Mutating a minibinder against a Sphingomonadaceae tail tube protein domain

The target is a lambda phage tail tube protein N-terminal domain-containing protein from Sphingomonadaceae.

Target sequence: MAGNSQAMTGLGIVIAMKATANATTYTDIGEPTDITPPQSMDDEIEVTHYNSPNGTKEFIGGLTDPGECTFTINYIPDGATERLILGAKALRKPRGFKLTWPNGVTWTFDLLIRGFQPTAPLNDRLTAEVTGRVSGSVVITPAPSGGA

Starting minibinder sequence: ESEEERRRRLRSFYNPEERENIDLLREILEHWRELNEDGPISEKDRREFRRDLRPWVRFLRRLIRKYERKGRYEVAEYPRELLEELLRN

Folding the sequences together gives this model.
């Protein structure tokens, strides 16, 4: 579109996770401040063989690797979000996550939480960085039509 | 009253957040039991689990205290069982 940009800010992004394996709803992650969403990168599969031309390696495209997803929260010690994240980490199994963009688009994926790193500066807010490995595909669902 | 009916009745005393946390903790403890059955868990893994689960120790202690202060000893029994299992590793 010509004219004004359709760019948006990260304000209003919601990240949520299923609290249990059988949960039918997502529980919001409290006070996220920075989110690095899953990536889209394909693996390479080497198929080099004894008759490869000029002794050169040959490749085909492999499975899509959605990589990692990381996010930072304002850290509230002994809070509900801490329990949720550390519980999911302790399971050592992927848990369902949903990322909702400000325009209503959603990304759903399974995330293996691998790290939880609080930071406590003397003269600033408490934060924690959460690091996870995406397992399986990322499903992108369009925003509901006809909303306002 | 069967044990199943009793547990269902006692669970109804918890608010939704408490139920969600209890369900998550049950899942964690079931996973731990499965790991212990599969073979020795490294000391590094045990320390990491204990560290990560300290918020649950605090949550369970608050939950027990809440319901015991209300005179609801039966409601506090299950959280106490969970706490004992958690502290055993």
């Amino acid at each position: 579109m010509a004219g004004n940009s359709q760019a948006m800010t990260g304000l209003g992004i919601v990240i949520a996770m299923k609290a249990t394996a059988n949960a039918t709803t997502y529980t919001d992650i409290g006070e996220p401040t920075d989110i690095t969403p899953p990536q889209s990168m394909d693996d390479e599969i080497e198929v080099t063989h004894y008759n490869s031309p000029n002794g050169t390696k040959e490749f085909i495209g492999g499975l899509t690797d959605p990589g990692e997803c990381t996010f930072t929260i304002n850290y509230i010690p002994d809070g509900a979000t801490e329990r949720l994240i550390l519980g999911a980490k302790a399971l050592r199994k992927p848990r369902g996550f949903k990322l909702t963009w400000p325009n209503g688009v959603t990304w759903t994926f399974d995330l293996l939480i691998r790290g939880f790193q609080p930071t406590a500066p003397l003269n600033d807010r408490l934060t924690a960085e959460v690091t996870g490995r995406v397992s399986g595909s990322v499903v992108i669902t369009p925003a509901p039509s006809g909303g306002a | 009253e069967s044990e199943e009916e009793r547990r269902r009745r006692l669970r109804s005393f918890y608010n939704p957040e408490e139920r969600e946390n209890i369900d998550l903790l049950r899942e964690i403890l079931e996973h731990w039991r499965e790991l212990n059955e599969d073979g020795p868990i490294s000391e590094k893994d045990r320390r990491e689990f204990r560290r990560d689960l300290r918020p649950w120790v605090r949550f369970l202690r608050r939950l027990i205290r809440k319901y015991e202060r209300k005179g609801r000893y039966e409601v506090a029994e299950y959280p106490r069982e969970l706490l004992e299992e958690l502290l055993r590793n």

All structures and binding outcomes here are computed predictions, not measurements.

The first variant makes D45N and E48P in the binder's third helix, where D45 forms a salt bridge with target R92 and E48 pairs with target K89 and R92. The change is predicted to be harmful. No reliable bound pose emerges, perhaps because negative charge is lost beside a basic patch, or because proline strains the helix. The starting sequence remains the working design.

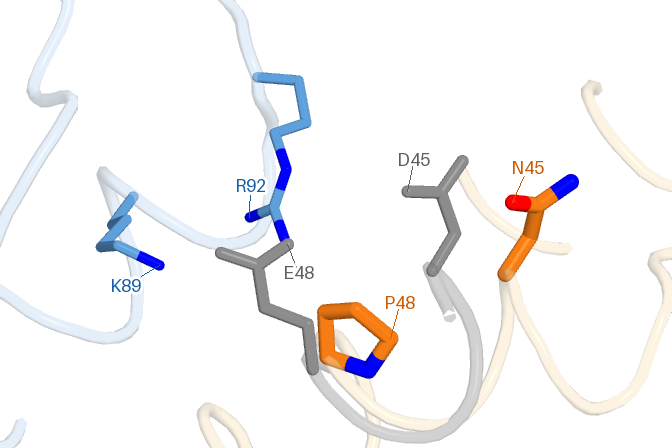
E48P and D45N beside target K89 and R92, with old side chains in gray, new ones in orange and target residues in blue. Throughout, dashed lines are the polar contacts of just the one model drawn; the description keeps to bonds found in a majority of the models.

Next come I28F and R58N. I28, in the binder's second helix, rests on target G87 and L91, while R58, in the third, forms a salt bridge with target D78. The calculation strongly disfavors the pair and cannot place the binder with confidence. Phenylalanine may be too bulky for this spot, though the lost charge at 58 could also contribute.

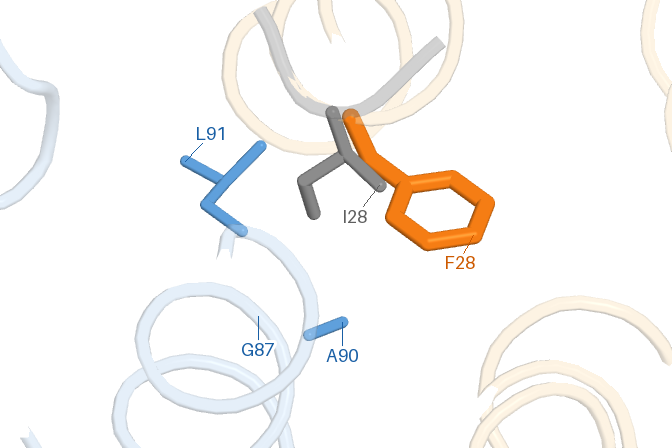
I28F near target G87, A90 and L91.

E27D is paired with R58Y. Binder E27, in the second helix, lies against target A21 and L91, hydrogen bonds to the A21 backbone and forms a salt bridge with target R95; R58 pairs with target D78. This variant is computed to be very unfavorable, and its pose is uncertain. Aspartate keeps the charge but may be too short to reach the same partners, although its effect cannot be separated from the tyrosine's.

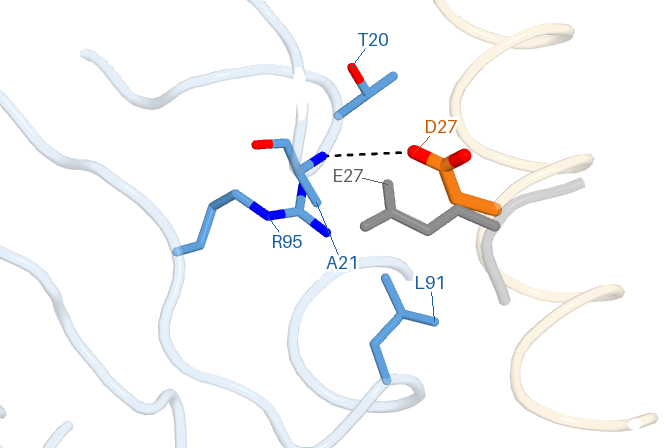
E27D near target T20, A21, L91 and R95.

I28A and F59L shrink the binder side chains that lie against target G87 and L91, and against target R83, respectively. Together they are predicted to be harmful. There is no dependable pose to inspect, but losing nonpolar packing is a plausible cause.

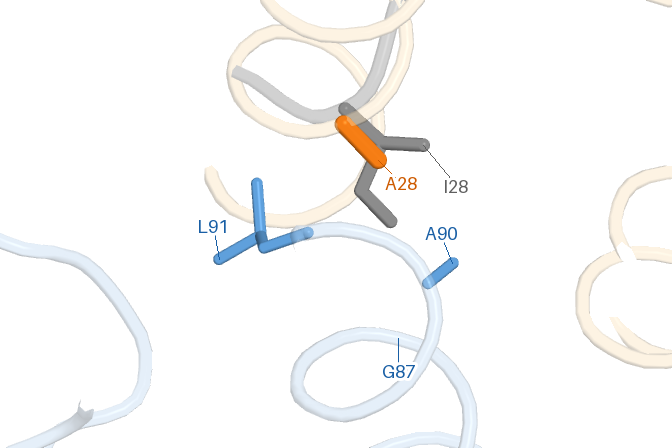
I28A near target G87, A90 and L91.

E48D shortens the binder acid that pairs with target K89 and R92. The calculation finds it harmless. D48 keeps the salt bridge to R92 and loses the one to K89, suggesting some latitude in how this patch is met. With no gain, the working design keeps E48.

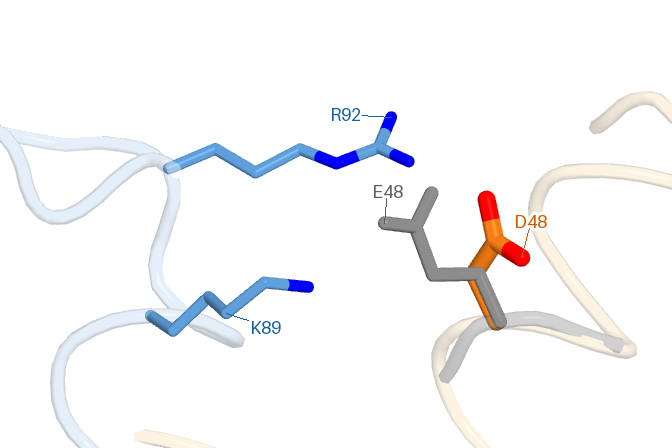
E48D beside target K89 and R92.

W56F alters a ring in the binder's third helix that sits on target R83 and G87. It is strongly favored by the calculation. F56 touches the same residues, while binder L24 now reaches target G87 and binder L53 reaches target A90. Glycine leaves a shallow hollow on the target helix, and the smaller ring probably lets the binder settle closer around it. W56F enters the working design.

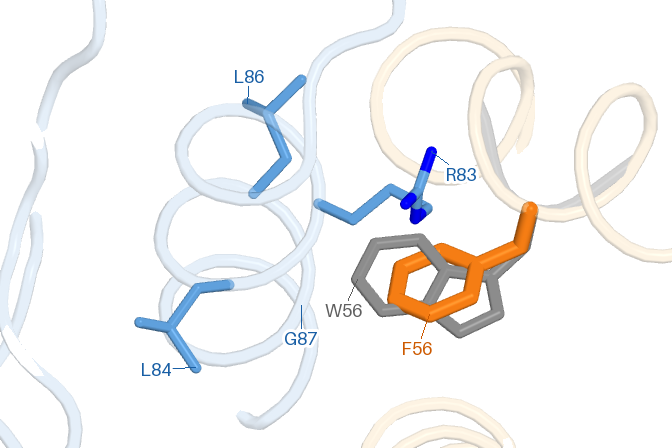
W56F against target R83, L84, L86 and G87.

R58S and R62L remove binder arginines that form salt bridges with target D78; R62 also lies near the like-charged target R83. The variant is computed to be about neutral and is not kept. S58 hydrogen bonds to D78, L62 makes no lasting contact, and binder L53 leaves target A90. Binder R54 now pairs with target D78 and E82, which may compensate for the missing arginines.

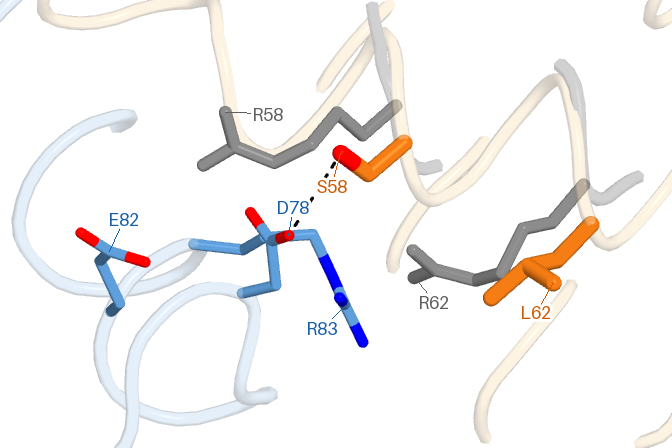
R58S and R62L near target D78, E82 and R83.

E27L and R58D replace the binder's partners for target A21, L91 and R95 and for target D78, respectively. The pair is predicted to be very harmful, and the model finds no convincing pose. Either mutation could be responsible: leucine cannot make glutamate's polar bonds, and aspartate would put a negative charge beside D78.

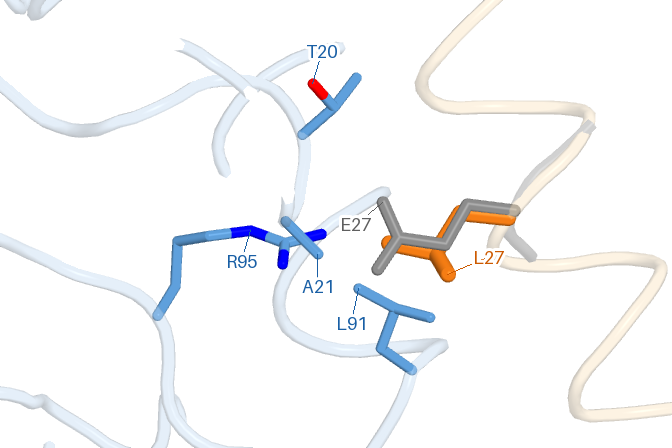
E27L near target T20, A21, L91 and R95, with the variant overlaid on the earlier design's pose.

N21S and H31N both fall in the binder's second helix. N21 hydrogen bonds to target R83, while H31 touches target L91 and K93 and hydrogen bonds to the L91 backbone. The calculation favors this variant. The smaller side chains preserve those contacts, N31 adds a hydrogen bond to K93, and binder R58 gains a salt bridge with target E82. Compact polar groups may fit these sites better, though the credit cannot be divided. Both mutations are carried forward.

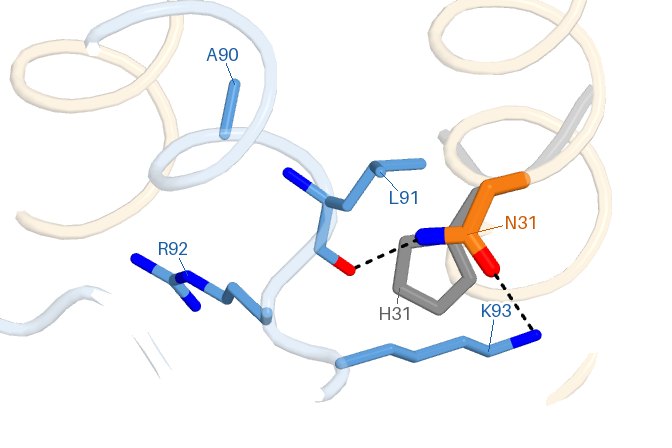
H31N near target A90, L91, R92 and K93.

E17L and E27A remove acids from the same binder helix. E17 rests on target A80, and E27 engages target T20, A21, L91 and R95. The result is computed to be highly unfavorable. L17 only grazes A80, A27 only grazes T20 and L91, and binder E20 stops packing against target T27. The loss of E27's hydrogen bond and salt bridge is a likely cause, though E17L may add to it.

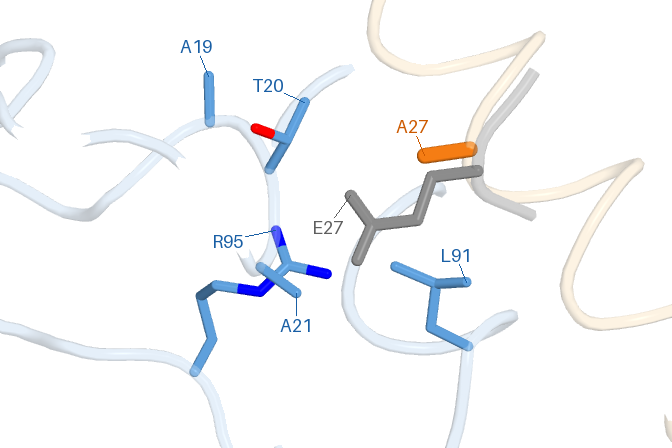
E27A near target A19, T20, A21, L91 and R95.

The next variant combines L35R and L53M. Binder L35, in the second helix, has no persistent target contact, and L53, in the third, lies on target A90. The combination is predicted to be helpful. R35 packs against target R92 despite their like charges, M53 just brushes target L86 and A90, and binder R58 loses its bridge to target E82. These contacts do not readily explain the gain. Both mutations join the working design.

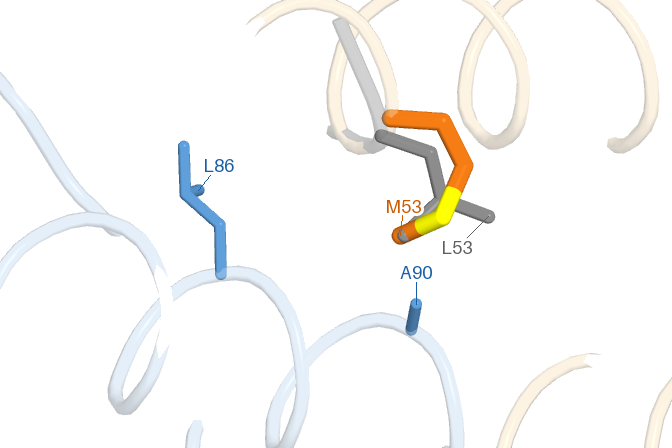
L53M near target L86 and A90.

F49W and D52Y enlarge side chains in the binder's third helix, where F49 touches target A90, and D52 touches target L86 and pairs with target K89. The change is predicted to be harmless but no improvement, and is set aside. W49 scarcely meets A90, while Y52 spreads over L86, K89 and A90 and hydrogen bonds to K89. Its broader packing may offset the lost salt bridge.

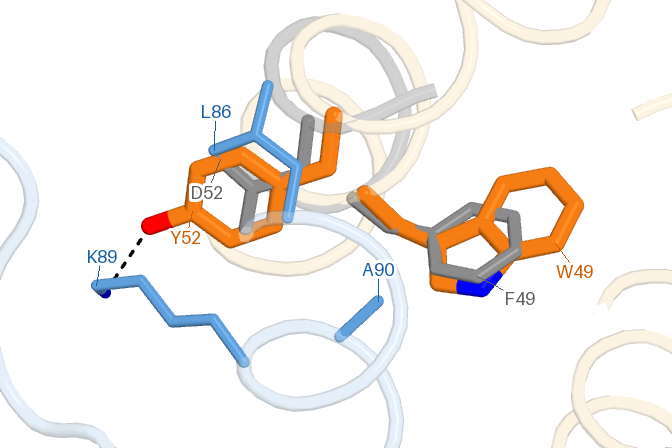
D52Y and F49W near target L86, K89 and A90.

E17D and I28V each trim one carbon. In the working design, E17 touches target A80 and pairs with target R83, and I28 rests on target G87 and L91. The calculation is indifferent, so neither is adopted. D17 loses steady contact, suggesting that E17's interactions are dispensable. V28 keeps isoleucine's contacts, so a branched side chain of similar size seems sufficient.

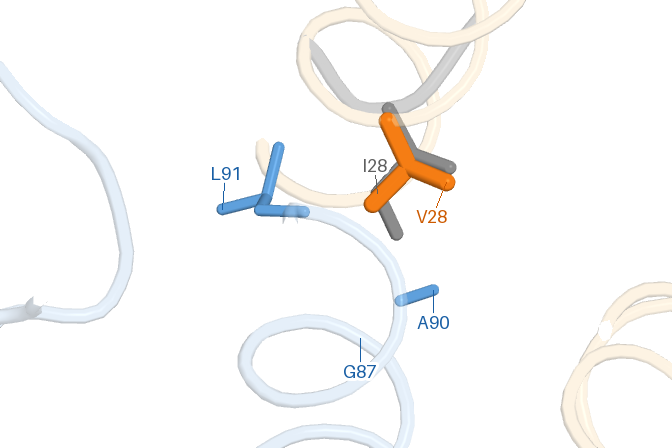
I28V near target G87, A90 and L91.

N31L replaces a binder asparagine whose only steady contact in the current model is with target L91. It is disfavored by the calculation. Leucine touches both L91 and target K93, so the extra packing does not help. A polar group may suit this loop edge better, since histidine and asparagine each hydrogen bond to the L91 backbone in earlier models.

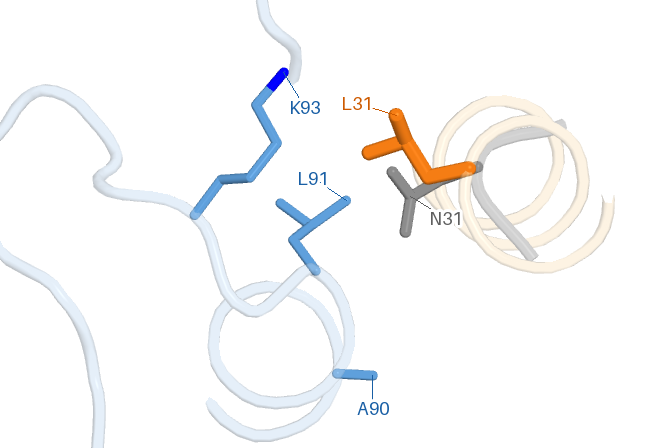
N31L near target A90, L91 and K93.

F59L, now on its own, changes the binder ring that lies on target R83. It is computed to be neutral, and F59 stays. Leucine still packs on R83, and binder R58 regains its bridge to target E82. A ring seems unnecessary here, which points to I28A as the trouble in the earlier pairing, although the surrounding sequence has since changed.

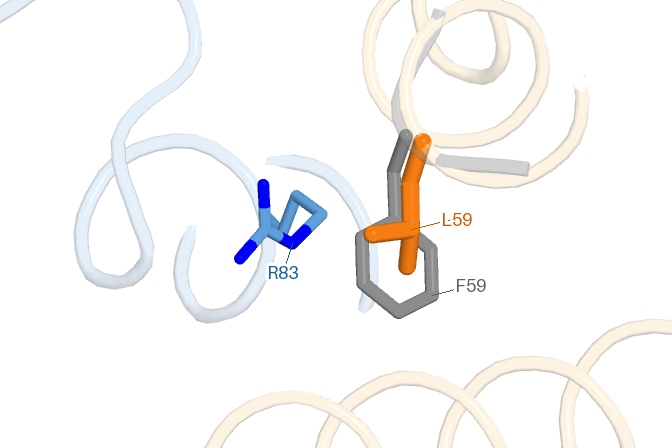
F59L beside target R83.

R35L and F56W restore two starting residues, replacing R35, which touches target R92, and F56, which touches target R83 and G87. The calculation heavily disfavors this variant. L35 hardly reaches R92. W56 keeps the ring's contacts and adds a hydrogen bond to the R83 backbone, but binder S21 loses its hold on R83. The larger ring may prop the surfaces apart, consistent with the earlier W56F result, though R35L may share the cost.

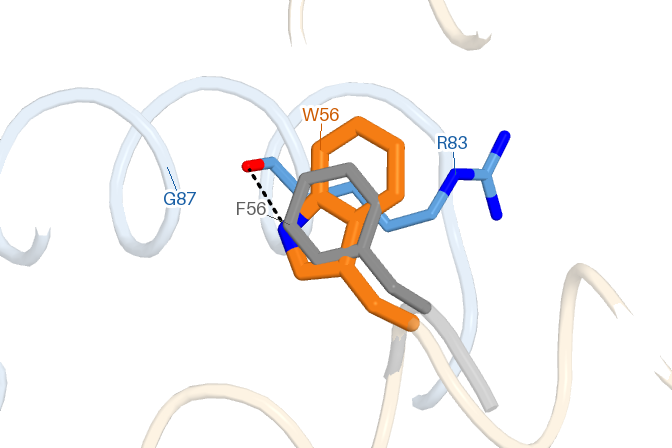
F56W against target R83 and G87.

E27Q removes the charge, but keeps the length, of the binder residue that meets target T20, A21, L91 and R95. This is predicted to be harmful. Q27 still hydrogen bonds to the A21 backbone but loses the R95 salt bridge and its packing on A21. Elsewhere, binder E20 gains contact with target L84 and binder F49 leaves target A90. As a lone mutation, it gives the clearest evidence that the charge at 27 matters.

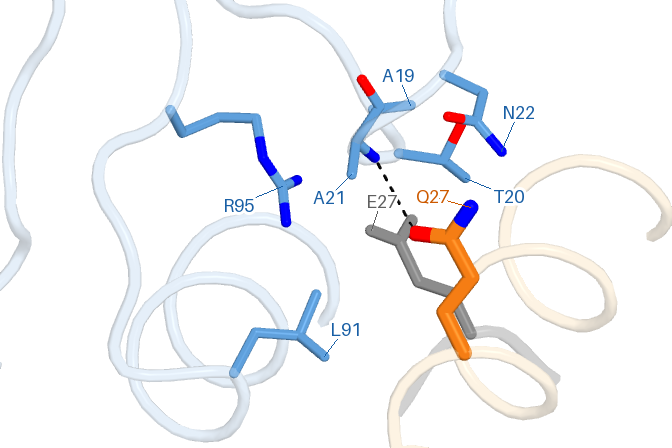
E27Q near target A19, T20, A21, N22, L91 and R95.

The best design carries N21S, H31N, L35R, L53M and W56F. The calculation strongly favors it over the starting sequence and models its interface with confidence.

Final sequence: ESEEERRRRLRSFYNPEERESIDLLREILENWRERNEDGPISEKDRREFRRDMRPFVRFLRRLIRKYERKGRYEVAEYPRELLEELLRN

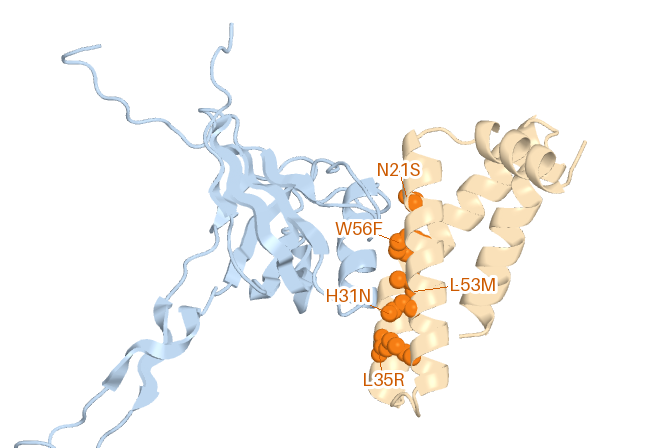
The whole final complex, with the target in pale blue, the binder in pale orange and side chains that differ from the start as orange spheres.

The predictions favor a binder that fits closely along the target helix from R83 to L91. That means phenylalanine rather than tryptophan at binder position 56, and isoleucine or valine at 28, with L24 alongside them over target G87. Variants with a much larger or smaller residue at 28 fare poorly, though each carries a second mutation. Position 59 accepts phenylalanine or leucine against target R83.

Among polar contacts, the predictions most clearly favor glutamate at binder position 27, bridging target R95 and the A21 backbone; every variant that replaces it is disfavored. Small polar residues suit 21 and 31, and leucine is best avoided at 31. Acids at 45 and 48 complement target K89 and R92, and the variant that removes them while adding a proline is computed to be unfavorable. R35 and M53 are favored as a pair, for unclear reasons. Binder positions 17, 49, 52 and 62 appear more forgiving, and 58 tolerates serine in a model where binder R54 takes over the salt bridge to target D78.